The target is a type II toxin-antitoxin system RelE/ParE family toxin from Pseudomonadota.

Target sequence: MEIQWTQKAQDDLERIYRFACQYSRQHADNVLERLLIGTSGLADHPRIGVSQIRYEPREVRKILFDDYDVHYEIQRDTIYIVDLWHTREDR

Starting antibody Fv, with heavy (H:) and light (L:) chains each numbered sequentially: VH: QVQLVQSGAEVKKPGASVKVSCKAFGYSFSLYTMHWVRQAPGQGLEWVGWIILLVAIKNYAQKFQGRVTMTRDTSISTAYMELSRLRSDDTAVYYCARSRLFDAEFAIWGQGTMVTVSS VL: DIQMTQSPSSVSASVGDRVTIACRASESIDDALNWYQQRPGKAPQLLIYAADELESGVPSRFSGSGSGTDFTLTINSLQPEDFATYYCQQGSFSSTTFGGGTKLEIK

The two are predicted to dock like this:
């Protein structure tokens, strides 16, 4: 399956990176690397995230990578990463 | 020996396309962002865009939207920038430069590729 | 887009001089300001990142200062190899821009 990142999701990555830089640049790089690798794995296991029935008929799922929640939507052969947030941020 | 090695100089006619390559040595290619920066003769530096090499997420300067395409081949540690519908004012040296995943600190640069667009 | 204004556009100086180059951002960029040196015919080299952090291998005669909108590169005790063009850059990930450059010439 193909993975695409919405503009919102890209903005969320930048926000997460800047927040993580408060601790160190290396920490921020590690966080983003893990998120990018983790979300890339959805191409092989697209339905591993928890279904979010409130969005039906849209197939939206949520998955946790470390301290970060990721919403993604499955449409045909494409996974759209829709947004990401730290678990201490309300969504 | 961390370095970026670019393809050779190109001469093109207006309306053509050019594809510049940038091959990485001595580090883990996919864990970085590649930027492209150009410099017209006697002029300053102009940012063209970036690609996050692990996942091919891209962002282009507005001036180049619709004319530039950035790609990579992770199997040969090579990034590419293709610029289409060339004009004479696209004549420049094109550099690749590496940064961390989500910054724009260009610690490592390629040697540059001269692209000349003339009729 | 954030515009970066460098001044002066050129400066003549002698070996041993202290040289100061200014860079101004059109809006606050906190400390996301980088400085590059470019010798004729060469690719740029990173000197300073995060406004005042010296890149590894860069001589200590180079220093950066400033935050927000106003930034300065200082070269203490100018050396022959320092005659080059210097660029500031706002290092925002979403969109980065360079200043127009400052040419430092011997004399």
């Amino acid at each position: 399956m193909e993975i695409q990142w919405t503009q919102k999701a890209q903005d969320d990555l930048e926000r997460i990176y800047r927040f993580a830089c408060q601790y160190s640049r290396q920490h921020a790089d590690n966080v983003l690397e893990r998120l990018l690798i983790g979300t890339s794995g959805l191409a092989d296991h697209p339905r591993i995230g928890v279904s979010q029935i409130r969005y039906e008929p849209r197939e939206v799922r949520k998955i946790l990578f470390d301290d970060y929640d990721v919403h993604y939507e499955i449409q045909r052969d494409t996974i759209y990463i829709v947004d990401l947030w730290h678990t201490r941020e309300d969504r | 020996q961390v370095q970026l090695v670019q393809s050779g100089a190109e001469v093109k006619k207006p309306g053509a396309s050019v594809k510049v390559s940038c091959k990485a040595f001595g580090y883990s290619f996919s864990l970085y962002t590649m930027h492209w920066v150009r410099q017209a003769p006697g002029q300053g530096l102009e940012w063209v865009g970036w690609i996050i090499l692990l996942v091919a997420i891209k962002n282009y300067a507005q001036k180049f939207q619709g004319r530039v395409t950035m790609t990579r081949d992770t199997s040969i540690s090579t990034a590419y920038m293709e610029l289409s519908r060339l004009r004479s004012d696209d004549t420049a040296v094109y550099y690749c430069a590496r940064s961390r995943l989500f910054d724009a600190e260009f610690a490592i640069w390629g040697q540059g590729t001269m692209v000349t667009v003339s009729s | 887009d954030i515009q970066m204004t460098q001044s002066p556009s050129s400066v003549s100086a002698s070996v041993g001089d202290r040289v100061t180059i200014a860079c101004r951002a059109s809006e606050s960029i906190d400390d996301a300001l980088n400085w590059y040196q470019q010798r004729p015919g060469k690719a740029p080299q990173l000197l300073i990142y995060a406004a005042d952090e010296l890149e590894s291998g860069v001589p200590s005669r180079f220093s950066g200062s400033g935050s927000g909108t106003d930034f300065t590169l200082t070269i203490n005790s100018l050396q022959p190899e320092d005659f080059a063009t210097y660029y500031c850059q706002q290092g925002s990930f979403s969109s980065t821009t360079f200043g127009g450059g400052t040419k430092l010439e011997i004399k």

All structures here are computed, as is every verdict on whether a mutation improves, weakens or preserves binding; none is measured.

## Trial 1

H:V55, in CDR-H2, rests against the target's L36 (target residues carry no prefix). Is H:V55Q a gain, a loss or neutral for binding?

Prediction: A gain, and this variant becomes the incumbent. The glutamine hydrogen-bonds to W5, T39, S40 and the backbone of L36, and packs against W5 and S40. Its amide probably satisfies polar groups that valine cannot.

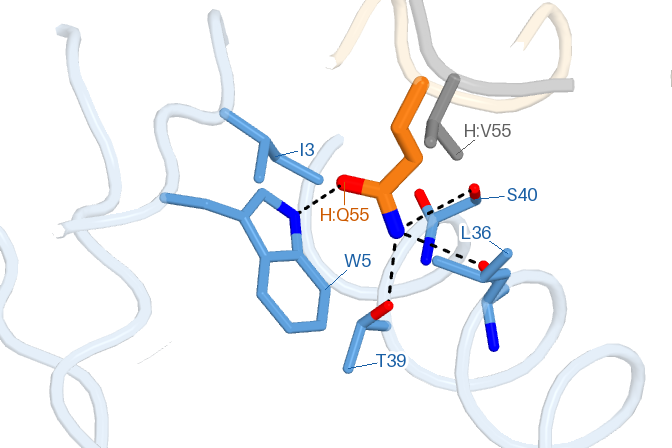
H:V55Q, with the old side chain in gray, the new one in orange, and target residues I3, W5, L36, T39 and S40 in blue. The close-ups each come from a single predicted structure, whose polar contacts are dashed; the text follows the consensus of the predictions, so the two can differ.

## Trial 2

Next door, H:L54 lies against L36 and I37. Is binding worse or better with H:L54G?

Prediction: Far worse, so the incumbent stays. The variant cannot be placed reliably on the target. Glycine likely uncovers the hydrophobic patch and may also loosen the loop.

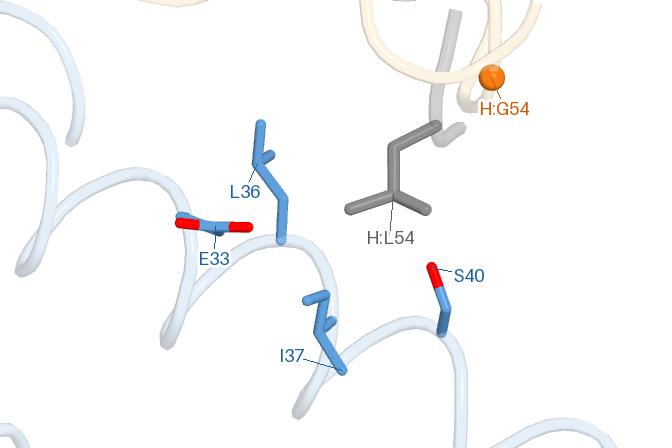
H:L54G beside target residues E33, L36, I37 and S40.

## Trial 3

H:Q55 hydrogen-bonds to W5, T39, S40 and the L36 backbone. Does H:Q55S leave the antibody binding better or worse than the incumbent?

Prediction: Worse, and glutamine is kept. No dependable pose emerges, but serine, though polar, is probably too short to reach the same partners.

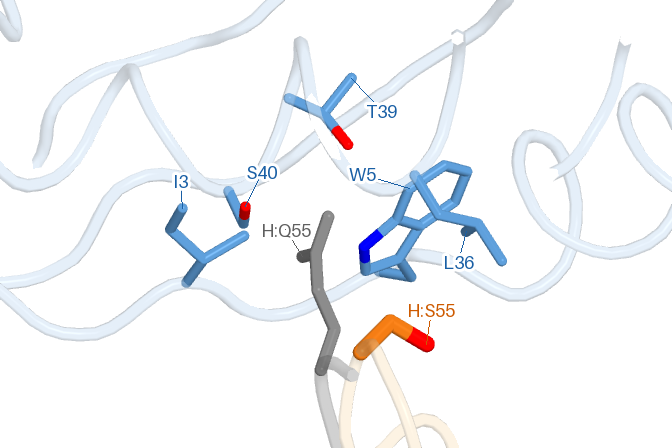
H:Q55S with target residues W5, L36, T39 and S40.

## Trial 4

H:L54 contacts both L36 and I37. Is the interaction likely to be reinforced by H:L54I?

Prediction: No, it is likely left about as it is, and leucine stays. Isoleucine holds on to L36 but not I37, which suggests that hydrophobic bulk against L36 is enough in this design.

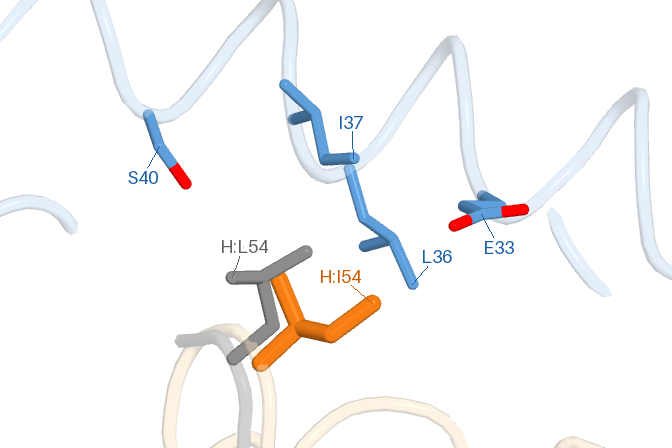
H:L54I near target residues E33, L36, I37 and S40.

## Trial 5

H:Q55 has W5, T39, S40 and the L36 backbone as hydrogen-bond partners. Would H:Q55E hurt how the antibody sticks to the target?

Prediction: Yes, it is expected to hurt, and the incumbent stands. Glutamate keeps the bonds to W5 and T39 but loses those to S40 and L36, although H:L101 gains a backbone hydrogen bond to Y17. The likely trouble is that a carboxylate cannot donate a hydrogen bond to a backbone carbonyl and is costly to bury.

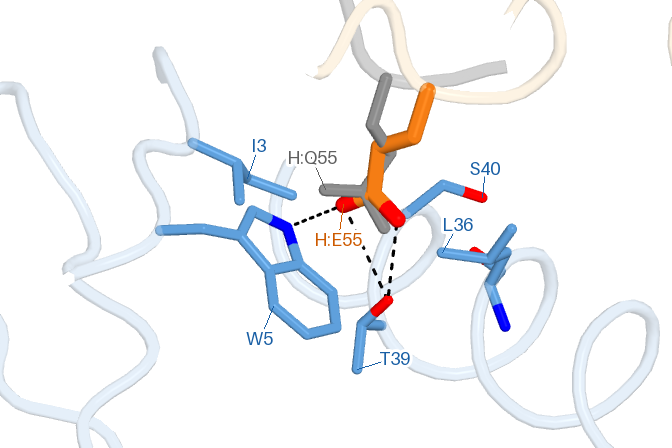
H:Q55E among target residues W5, L36, T39 and S40.

## Trial 6

H:L54 covers L36 and I37, while H:Q55 bonds to W5, L36, T39 and S40. Does H:L54I+H:Q55V strengthen binding?

Prediction: No, computed binding gets much weaker, and the pair is dropped. There is no trustworthy pose to inspect. Losing the amide probably contributes, given trial 1, and the isoleucine tolerated alone may fit less well beside another β-branched residue.

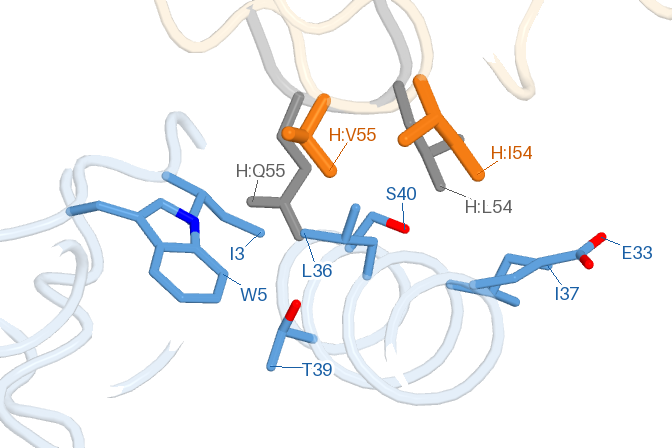
H:L54I+H:Q55V with target residues W5, L36, I37, T39 and S40.

## Trial 7

In CDR-L3, neither L:S92 nor L:S94 makes lasting contact with the target. Is L:S92D+L:S94F a gain, a loss or neutral?

Prediction: A gain, and both mutations join the incumbent. L:D92 forms a salt bridge with R18, and L:F94 packs against E14, Y17 and L32. The antibody shifts: H:I52 meets L36 and H:F102 meets E33, while H:L31 leaves E33. H:R100 loses its salt bridge with D29 but escapes the like charge of R25. Charge pairing and aromatic packing may both help, though this trial cannot separate them.

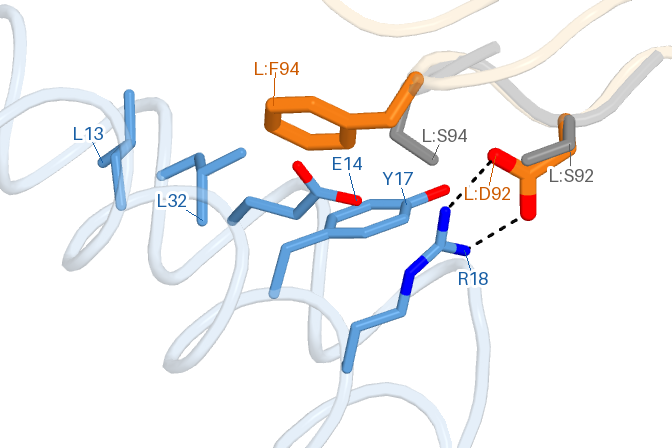
L:S92D+L:S94F with target residues E14, Y17, R18 and L32, the old binder laid onto the new pose.

## Trial 8

The ring of L:F94 sits against E14, Y17 and L32. Is binding worse or better with L:F94M?

Prediction: Far worse, so phenylalanine remains. Methionine touches only E14, and H:I52 and H:Q55 lose their packing against L36. A flexible chain seems a poor substitute for a flat ring beside Y17 and L32.

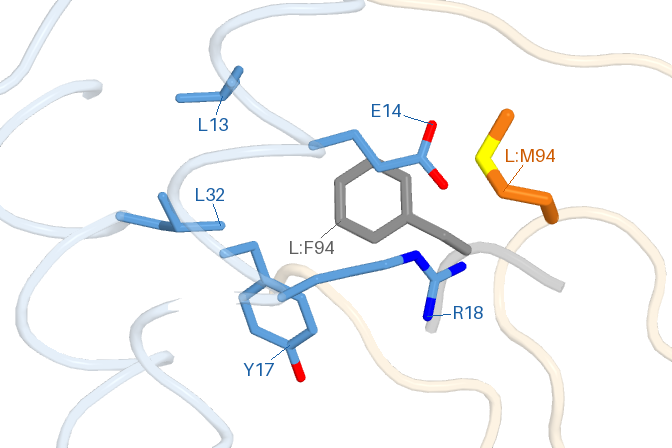
L:F94M beside target residues E14, Y17 and L32.

## Trial 9

In the incumbent's pose, H:F102 of CDR-H3 contacts D29, L32, E33 and L36. Does H:F102V leave binding better or worse?

Prediction: Far better, making this the new incumbent. Valine keeps D29, L32 and E33 and gives up L36. H:L101 now reaches I37, and H:L54 and H:Q55 pack against S40, although hydrogen bonds from H:Q55 to S40 and H:K58 to Q10 disappear. The compact side chain plausibly lets its neighbors settle closer to the helix.

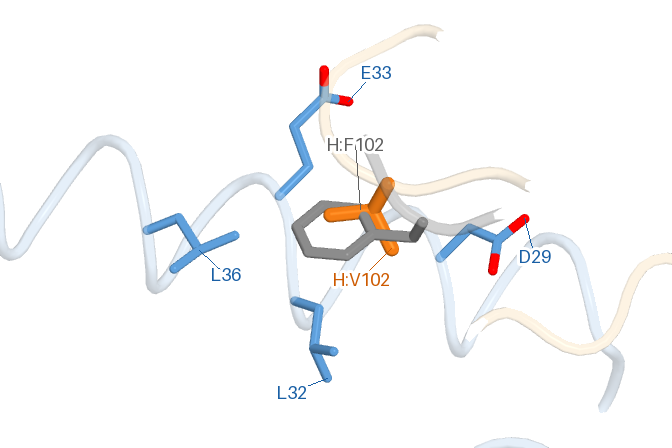
H:F102V against target residues D29, L32, E33 and L36.

## Trial 10

L:D92 pairs with R18 and leans on R25. Is the interaction likely to be reinforced by L:D92T?

Prediction: No, it is likely to be badly undermined, and aspartate stays. Threonine finds no stable contact, and a new salt bridge between L:D31 and R25 does not compensate. A negative charge near R18 appears important.

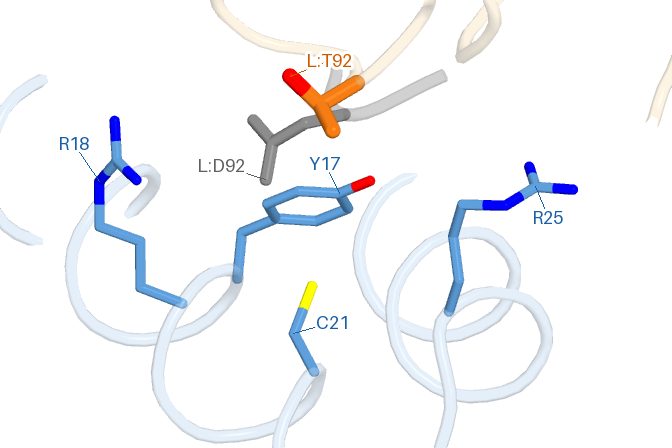
L:D92T with target residues Y17, R18, C21 and R25.

## Trial 11

H:D103, in CDR-H3, only grazes D29. Would H:D103K hurt binding?

Prediction: No, likely no real effect, and the incumbent is kept. Lysine forms a salt bridge with D29 and a hydrogen bond with Q26, while L:D30 engages R25. The cost of desolvating and ordering a long side chain may cancel these gains.

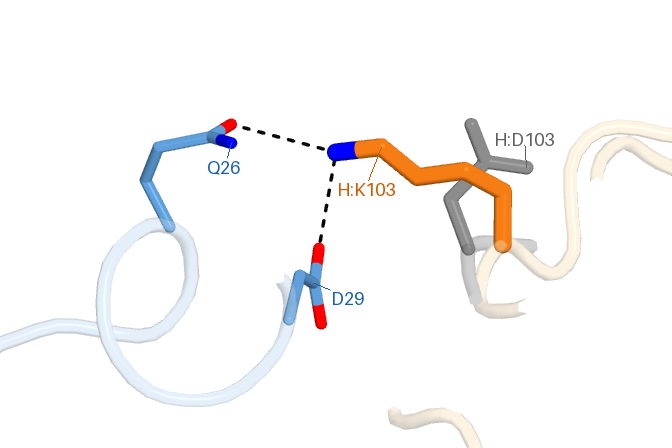
H:D103K near target residues Q26 and D29.

## Trial 12

L:F94 is in contact with E14, Y17 and L32. Does L:F94I strengthen binding?

Prediction: No, modelled binding gets far weaker, so the mutation is discarded. Isoleucine touches E14, Y17 and R18 but misses L32. Nearby, L:F93 loses its backbone hydrogen bond to Y17, and L:D92 comes away from R25. The branched side chain probably lacks the ring's reach and disturbs the loop.

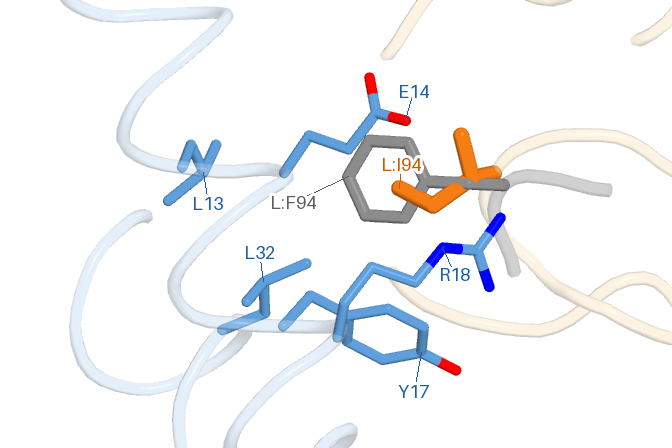
L:F94I among target residues E14, Y17, R18 and L32.

## Trial 13

H:D103 just brushes D29, as L:S95 does R18. Is H:D103G+L:S95G a gain, a loss or neutral?

Prediction: Neutral, and neither is adopted. The glycines make no consistent target contact, while H:R100 regains its salt bridge with D29. Both original side chains appear to contribute little, though offsetting effects are possible.

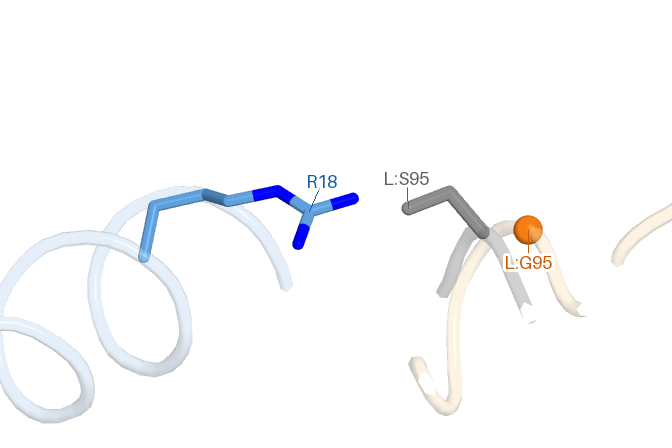
The L:S95G mutation beside target residue R18.

## Trial 14

H:L101, in CDR-H3, nestles against E33, L36 and I37. Is binding worse or better with H:L101H?

Prediction: Worse, and leucine is retained. Histidine merely skims E33, and H:V102 trades D29 for L36. A polar ring is probably ill suited to the hydrophobic surface of L36 and I37.

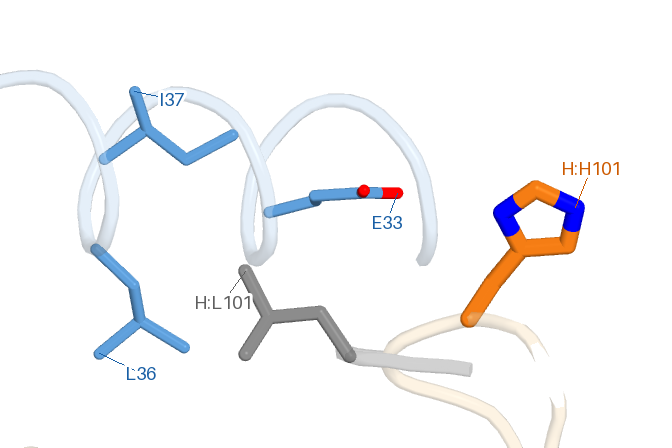
H:L101H with target residues E33, L36 and I37.

## Trial 15

H:V102 fits against D29, L32 and E33. Does H:V102M leave binding better or worse than the incumbent's?

Prediction: Far worse, so valine stays. Methionine touches the same residues, but H:L101 loses I37, and H:L54 and H:Q55 stop packing against S40, even as the latter's hydrogen bond to it returns. This undoes the packing gained in trial 9, suggesting that methionine, like phenylalanine, is too large here.

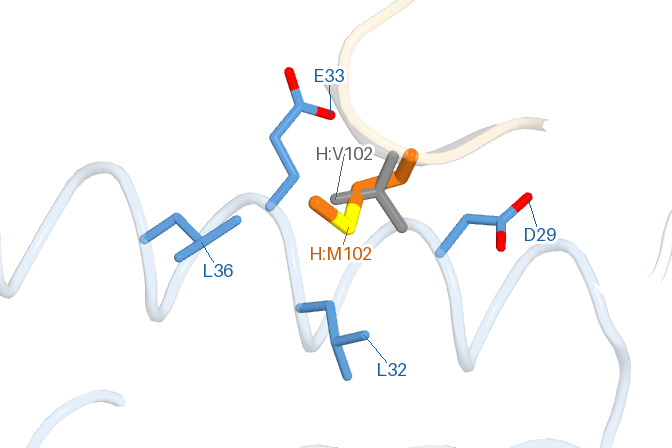
H:V102M against target residues D29, L32, E33 and L36.

## Trial 16

L:F94 spans E14, Y17 and L32. Is the interaction likely to be reinforced by L:F94N?

Prediction: No, it is likely to be severely undermined, and the incumbent holds. Asparagine makes only glancing contact with Q7, D11 and E14. The pose moves, bringing some new heavy-chain contacts but separating H:I52 from L36 and H:L101 from I37. A small amide presumably cannot anchor the loop as the ring does.

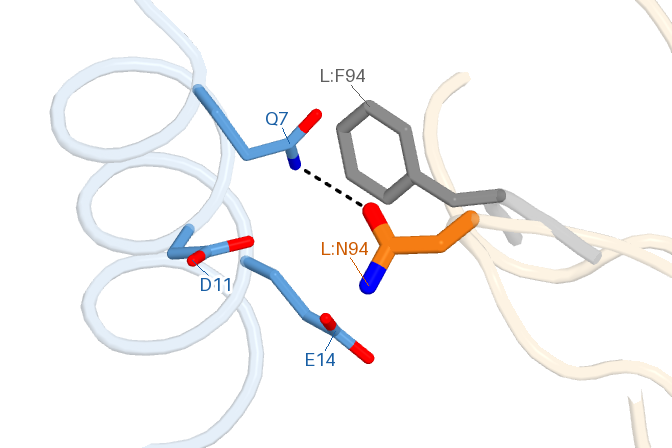
L:F94N with target residues Q7, D11 and E14, the old binder laid onto the new pose.

## Trial 17

L:F93 packs against Y17 and L32 and makes a backbone hydrogen bond to Y17. Would L:F93L hurt binding?

Prediction: Yes, it should hurt, and it is not carried forward. Leucine loses Y17 and scarcely reaches L32, while L:D92 slips off R25. The broader aromatic surface probably helps hold this stretch of loop against the target.

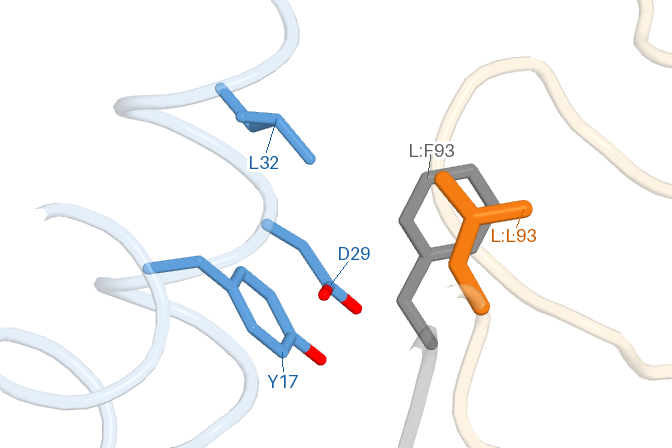
L:F93L beside target residues Y17, D29 and L32.

## Trial 18

H:D103 and L:S95 make marginal contact with D29 and R18, respectively. Does H:D103K+L:S95G strengthen binding?

Prediction: No, computed binding stays about the same, and the incumbent is unchanged. Lysine again pairs with D29, and glycine lightly touches R18. L:D30 engages R25 and H:K58 bonds to Q10, but H:L101 loses I37. As in trial 11, extra polar contacts seem to bring little net benefit.

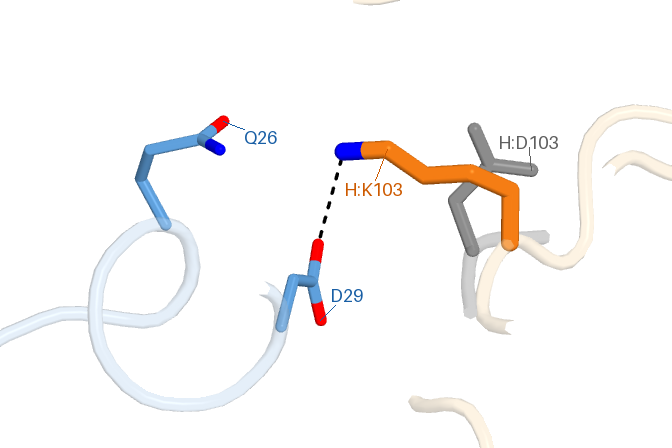
The H:D103K mutation with target residues Q26 and D29.

## What the predictions favor

The best design carries H:V55Q+H:F102V+L:S92D+L:S94F and is predicted to bind far better than the starting antibody, with a confidently modelled interface.

Final sequence: VH: QVQLVQSGAEVKKPGASVKVSCKAFGYSFSLYTMHWVRQAPGQGLEWVGWIILLQAIKNYAQKFQGRVTMTRDTSISTAYMELSRLRSDDTAVYYCARSRLVDAEFAIWGQGTMVTVSS VL: DIQMTQSPSSVSASVGDRVTIACRASESIDDALNWYQQRPGKAPQLLIYAADELESGVPSRFSGSGSGTDFTLTINSLQPEDFATYYCQQGDFFSTTFGGGTKLEIK

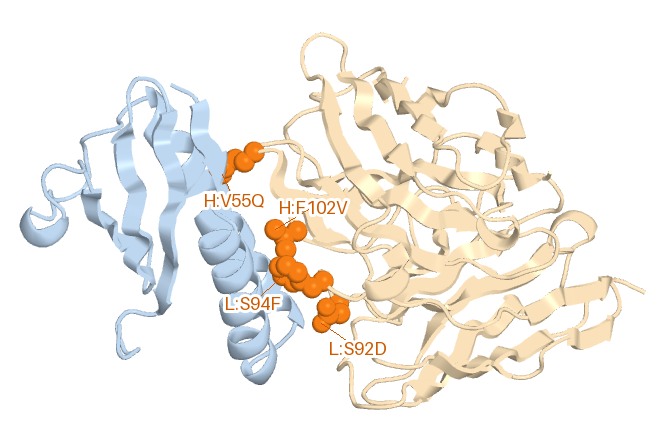
The final complex, with the target in pale blue, the binder in pale orange and the side chains that differ from the start as orange spheres.

On this largely helical site, the predictions favor hydrophobic cover for L36 and I37, supplied by H:I52, H:L54 and H:L101. Beside that patch, they favor glutamine at H:55, long enough to hydrogen-bond to W5, T39 and the L36 backbone, with H:I57 packed against W5 and Q10. H:102 does best with a compact valine, which seems to leave its neighbors room to pack.

In the light chain, they favor an acidic residue at L:92 facing R18, and aromatic rings at L:93 and L:94 against Y17 and L32. L:F94 is especially sensitive, as methionine, isoleucine and asparagine all bring large predicted losses.

The other changes to avoid are glycine at H:54; serine, valine or glutamate at H:55; histidine at H:101; bulk at H:102; and removal of the L:92 charge or the L:93 ring. H:103 and L:95 tolerate the substitutions tried, but even a new salt bridge from H:103 brings no predicted gain.